Mutations in a minibinder against a dynein heavy chain domain

The target is a domain from the ATP-binding motor region of a bilaterian dynein heavy chain.

Target sequence: MTGWNSEGLPPDELSVQNGILTTRASRFPLCIDPQEQALFWIKKREHPHNLKIVTFNDADFLKQLEIAIKYGFPVLFQDVDNYIDPVIDNVLEKNIKTQGGRSFVILGDKEVDYDPKFRMYLTTKIANPSFNPAVYAKATVINYTVTISVS

The starting design is a 70-residue minibinder: GKVRIPQIDDGGMLLVMESEKLARRFYNILKSKGKVDNIILEKINGKWYIFMEFKSKKDKDEVLKWLMSQ

The site is a mainly helical surface near the target's N-terminus. Target Val16, Ile20 and Leu21 form a hydrophobic patch between acidic Glu13 and basic Arg24, followed by a loop carrying Ala25 and Ser26. The binder faces it with a four-stranded sheet. All structures, and all gains, losses and neutral effects described here, are computed estimates rather than measurements. Mutations always refer to binder residues.

(1) Lys47→Ser and Glu53→Ala both lie in strand 4. Lys47 forms a salt bridge with target Glu13, while Glu53 rests against target Ala25 and Ser26 and hydrogen-bonds to the serine, including its backbone. The modelled interface deteriorates sharply relative to the starting design, and no reliable binding mode emerges. Removing polar anchors at both ends of the site is a likely cause, though their shares cannot be separated.

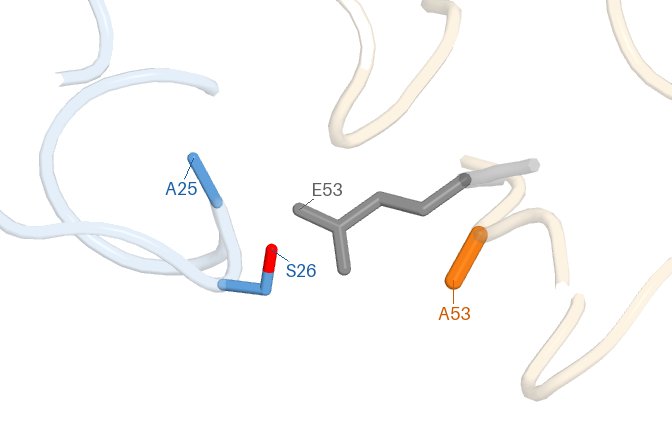
Glu53→Ala is shown beside target Ala25 and Ser26, with the old side chain gray, the new one orange and target residues blue. Only one of the repeated predictions is pictured each time, with dashes for its possible hydrogen bonds; only those that persist from model to model count as bonds in the text.

(2) Val16→Leu in strand 2 is combined with Ile40→Glu in strand 3. Binder Val16 only grazes target Glu13 and Gln17, and Ile40 lies against target Arg24. The variant is a much poorer predicted binder than the starting design, and the model cannot place it with confidence. Glutamate might seem to suit an arginine, but it removes nonpolar packing and adds charge near binder Glu42. The bulkier leucine could also be responsible.

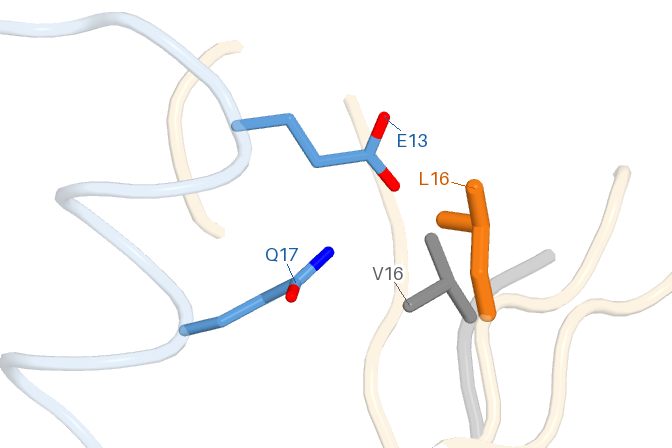
Val16→Leu is shown near target Glu13 and Gln17, with the variant laid onto the earlier design's pose.

(3) Asn38→Lys changes a strand 3 residue that hydrogen-bonds to the backbone of target Arg24. The result is a large predicted gain, and this variant becomes the best design so far. Lys38 makes the same hydrogen bond, so the contacts alone do not explain the improvement. A longer, positively charged side chain may reach the backbone carbonyl more favorably.

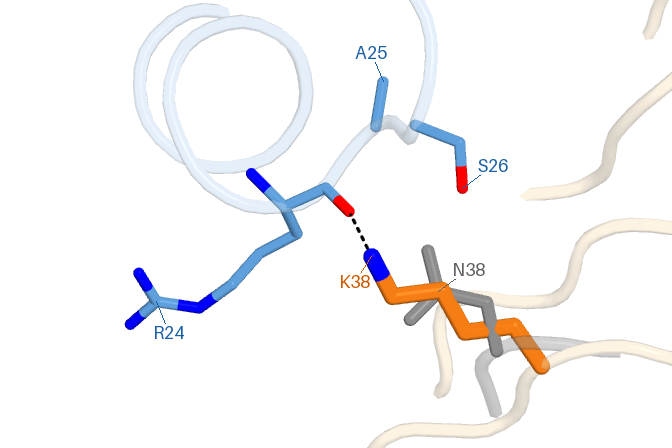
Asn38→Lys is shown with target Arg24, Ala25 and Ser26.

(4) Ile40→Tyr and Phe51→Leu alter neighboring strands. Ile40 contacts target Arg24, and Phe51, in strand 4, covers target Ile20, Leu21, Arg24 and Ala25. By the model, this variant is far less likely to bind than the best design so far, and its placement is uncertain. Leucine may underfill the space occupied by the ring, tyrosine may crowd the arginine, or both.

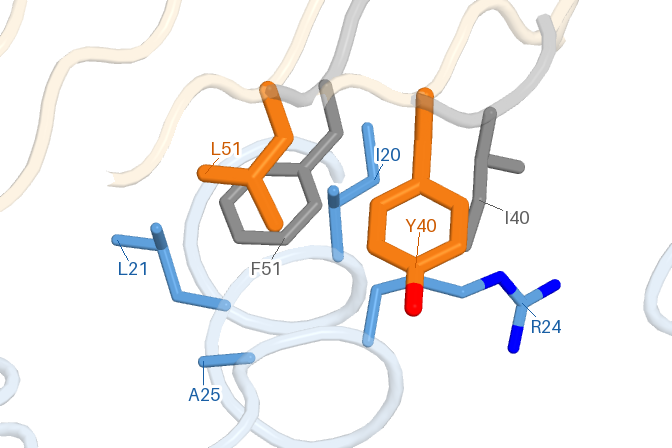
Phe51→Leu and Ile40→Tyr are shown with target Ile20, Leu21, Arg24 and Ala25.

(5) Gln7→Met replaces a strand 1 residue touching target Leu21, and Phe51→Trp enlarges the ring over target Ile20, Leu21, Arg24 and Ala25. Predicted binding is essentially unchanged, and neither mutation is kept. Met7 still meets Leu21. Trp51 retains the ring's contacts except Ile20, and binder Glu53 loses touch with target Ala25. A larger aromatic appears to fit, with no evident benefit in this pairing.

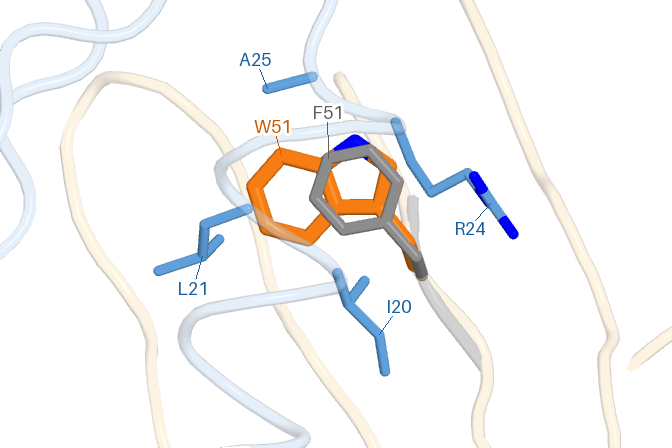
Phe51→Trp is shown with target Ile20, Leu21, Arg24 and Ala25.

(6) Glu42→Lys reverses the strand 3 charge that pairs with target Arg24, and Tyr49→Glu replaces a strand 4 ring lying on target Val16 and Ile20. The predicted loss is large, with no dependable arrangement of the complex. Either change could account for it: lysine should repel the arginine, and glutamate puts a charge on the hydrophobic patch.

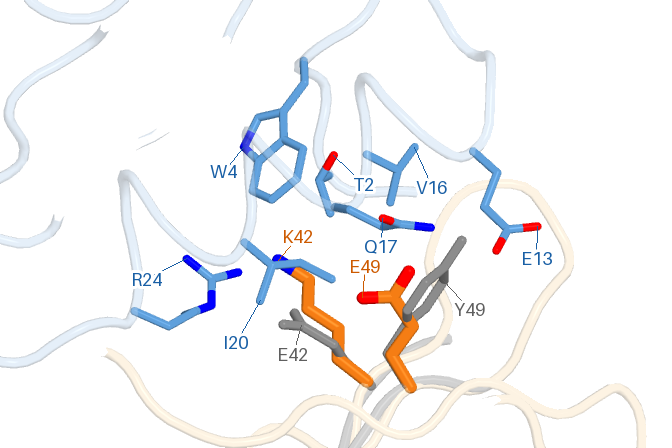
Tyr49→Glu and Glu42→Lys are shown on the earlier design's pose, with target residues including Val16, Ile20 and Arg24.

(7) Pro6→Val in strand 1 accompanies Gly12→Ile in strand 2. Pro6 sits against target Gln17, whereas Gly12 has no consistent contact. The modelled interface improves greatly, and both mutations enter the best design so far. Val6 keeps the Gln17 contact, and Ile12 brushes target Leu21, Ala25, Arg27 and Thr140. Binder Ile8 replaces Gln7 against Leu21, binder Asp9 forms a salt bridge with Arg27, and binder Val16 settles against target Glu13. Both new residues favor strand structure, so together they may set this part of the sheet more snugly on the target.

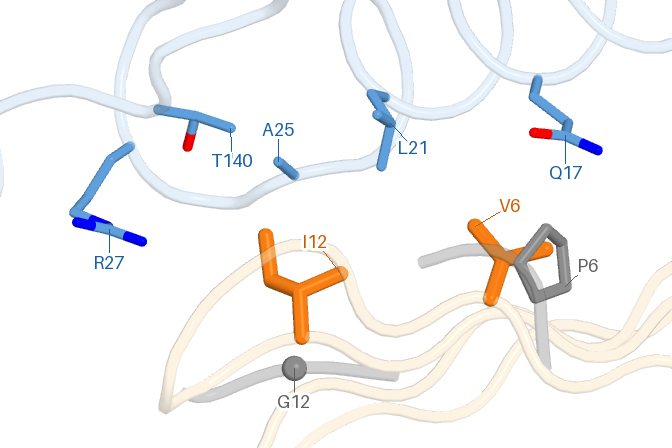
Pro6→Val and Gly12→Ile are shown with target Gln17, Leu21, Ala25, Arg27 and Thr140.

(8) Gly11→Glu lies in a loop, Arg24→Tyr in binder helix 1 and Met68→Lys in binder helix 2. None of the original residues contacts the target consistently. The variant is a better predicted binder, and all three mutations are carried forward. Glu11 forms a salt bridge with target Arg27, while Tyr24 and Lys68 remain outside the interface. Binder Tyr49 gains contact with target Glu13, while binder Leu14 and Glu53 lose target Ile20 and Ala25, respectively. The salt bridge is a possible explanation, but this variant does not isolate it.

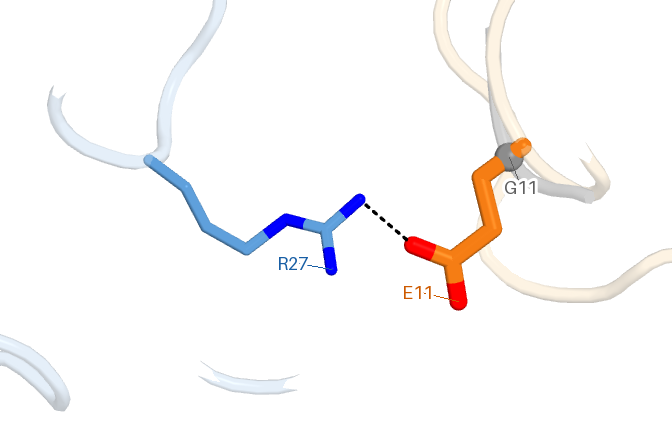
Gly11→Glu is shown with target Arg27.

(9) Lys38→Asp and Glu53→Arg reverse two charges. Lys38 hydrogen-bonds to the backbone of target Arg24, and Glu53 to the side chain and backbone of target Ser26. Compared with the best design so far, the modelled interface deteriorates severely. Asp38 makes no lasting contact, and Arg53 keeps its packing and hydrogen bond with the serine side chain but loses the backbone bond. Both swaps probably mismatch hydrogen-bond donors and acceptors along the target's main chain.

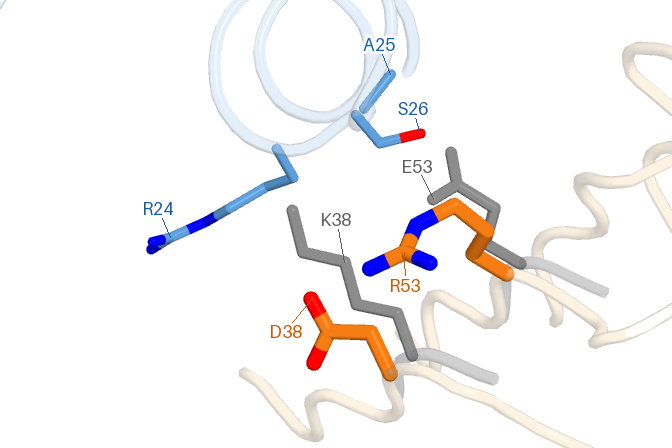
Glu53→Arg and Lys38→Asp are shown with target Arg24, Ala25 and Ser26.

(10) Glu53→Arg is made alone, replacing the glutamate that holds target Ser26 by side chain and backbone. This too gives a large predicted loss, so the mutation is damaging even with Lys38 in place. Arg53 again contacts the serine but misses its backbone. The likely reason is that a carboxylate can accept a hydrogen bond from a backbone NH, which arginine's side chain cannot.

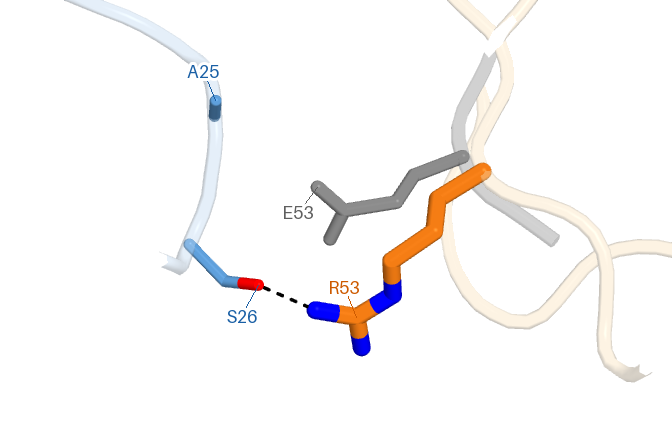
Glu53→Arg is shown with target Ala25 and Ser26.

(11) Glu11→Leu replaces the loop residue that forms a salt bridge with target Arg27. The variant is about as likely to bind, by the model, and Glu11 is retained. Leu11 makes only glancing contact with the arginine. The salt bridge thus seems dispensable, and the gain in variant 8 may instead come from replacing a flexible glycine or from the helix mutations.

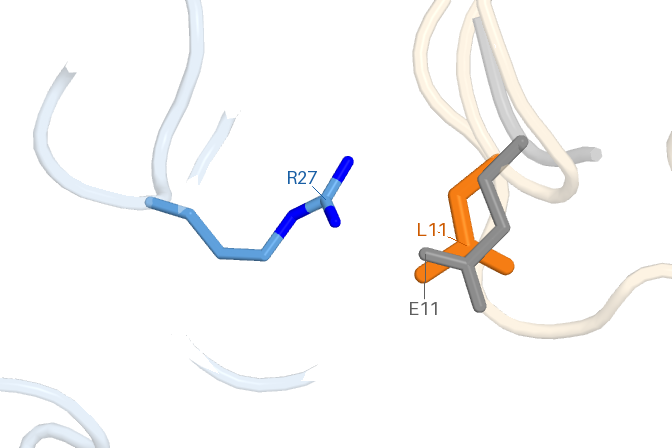
Glu11→Leu is shown with target Arg27.

(12) Ile44→Glu changes a strand 3 residue that nestles against target Trp4, Val16 and Ile20. The modelled interface holds level, and the best design so far stands. Glu44 gives up Trp4 and Ile20, keeps Val16, and lies against target Thr2, hydrogen-bonding to its side chain and backbone. Binder Glu42 and Tyr49 pick up target Ile20 and Gln17, respectively, while binder Glu18 approaches the like-charged target Glu13. At this edge of the patch, polar contacts apparently offset the lost packing.

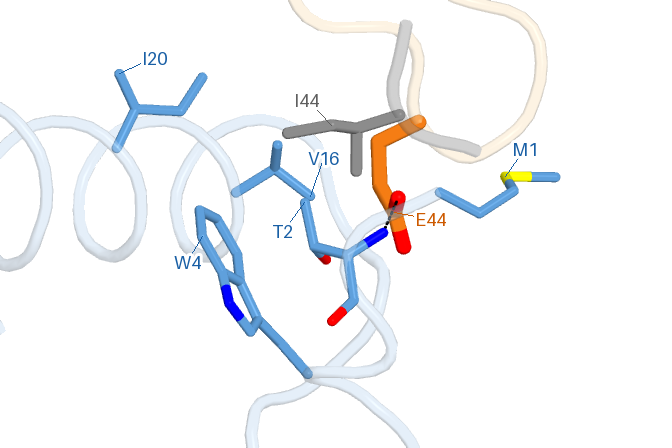
Ile44→Glu is shown with target Met1, Thr2, Trp4, Val16 and Ile20.

(13) Phe51→Gln substitutes a polar amide for the ring spanning target Ile20, Leu21, Arg24 and Ala25. A much poorer predicted binder results. The binder docks differently, with Gln51 touching only Ile20. Because this is the sole mutation, it suggests that the broad nonpolar ring helps hold the binder in position.

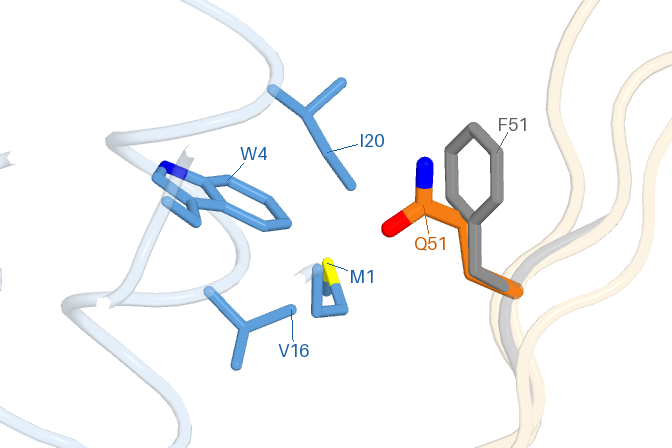
Phe51→Gln is shown with target Met1, Trp4, Val16 and Ile20, with the old binder laid onto the new pose.

(14) Glu53→Asp shortens the side chain that lies against and hydrogen-bonds to target Ser26, without changing its charge. The variant is less likely to bind, by the model, though the loss is smaller than with arginine. Asp53 preserves the hydrogen bonding but not the packing. Binder Val6 and Tyr49 lose target Gln17 and Glu13, respectively, binder Leu14 regains target Ile20, and binder Glu18 nears the like charge of Glu13. The shorter reach may pull the sheet out of its preferred position.

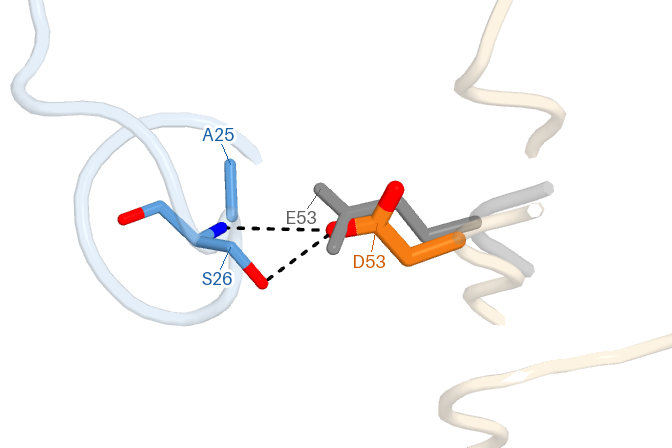
Glu53→Asp is shown with target Ala25 and Ser26.

(15) Arg4→His and Val6→Gln in strand 1 are combined with Tyr49→Leu. Arg4 forms a salt bridge with target Glu13, Val6 contacts target Gln17, and Tyr49 covers target Glu13, Val16 and Ile20. The predicted loss is severe, and the model finds no convincing placement. Histidine is shorter than arginine and mostly uncharged, glutamine is more polar than valine, and leucine offers less surface than tyrosine. Any of these could contribute.

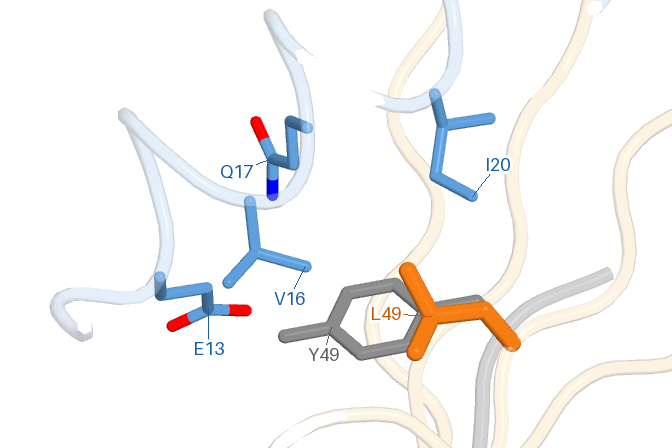
Tyr49→Leu is shown with target Glu13, Val16, Gln17 and Ile20.

(16) Phe51→Met and Glu53→Leu replace the ring over target Ile20, Leu21, Arg24 and Ala25 and the hydrogen-bonding partner of target Ser26. The modelled interface deteriorates greatly. The binder shifts to another orientation, where Met51 meets target Trp4 and Ile20 and Leu53 has no stable partner. Flexible methionine may be a poor substitute for a flat ring, and leucine's side chain cannot hydrogen-bond.

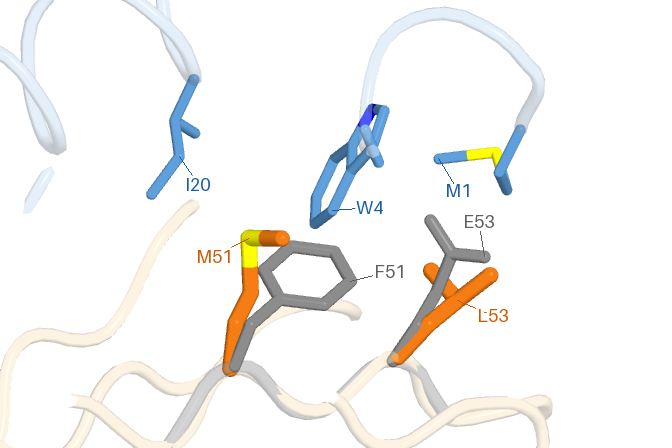
Phe51→Met and Glu53→Leu are shown with target Met1, Trp4 and Ile20, with the old binder laid onto the new pose.

The best design overall is variant 8, which carries Pro6→Val, Gly11→Glu, Gly12→Ile, Arg24→Tyr, Asn38→Lys and Met68→Lys. It is a far better predicted binder than the starting design, and its interface is modelled with confidence.

Final sequence: GKVRIVQIDDEIMLLVMESEKLAYRFYNILKSKGKVDKIILEKINGKWYIFMEFKSKKDKDEVLKWLKSQ

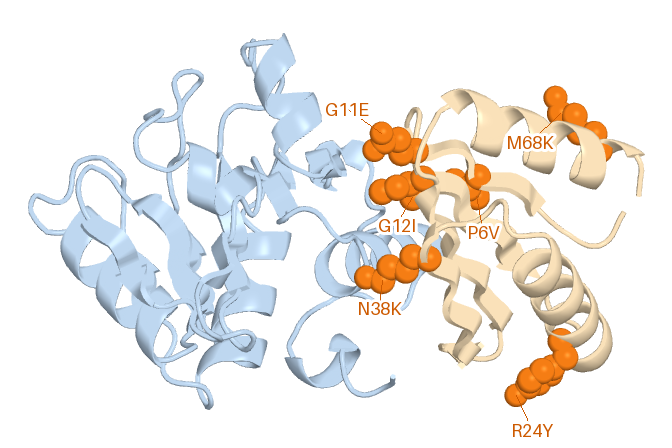
The final complex is shown with the target pale blue, the binder pale orange and the side chains that differ from the start as orange spheres.

The predictions favor a sheet that covers the target's hydrophobic patch and anchors on polar groups at either side. The clearest preferences are an aromatic at binder position 51 over target Ile20, Leu21, Arg24 and Ala25, glutamate at 53 for target Ser26, and lysine at 38 for the backbone of target Arg24. Binder Val6 and Ile12 are favored as a pair, with Ile8 against target Leu21.

Evidence from combined mutations also supports keeping binder Tyr49 on target Val16 and Ile20, Ile40 and Glu42 against target Arg24, and Arg4 and Lys47 opposite target Glu13. Binder positions 11 and 44 accept either an aliphatic or an acidic residue. The predictions argue against replacing the rings at 49 and 51 with smaller or polar side chains, shortening or removing the carboxylate at 53, and placing like charges opposite each other at target Arg24.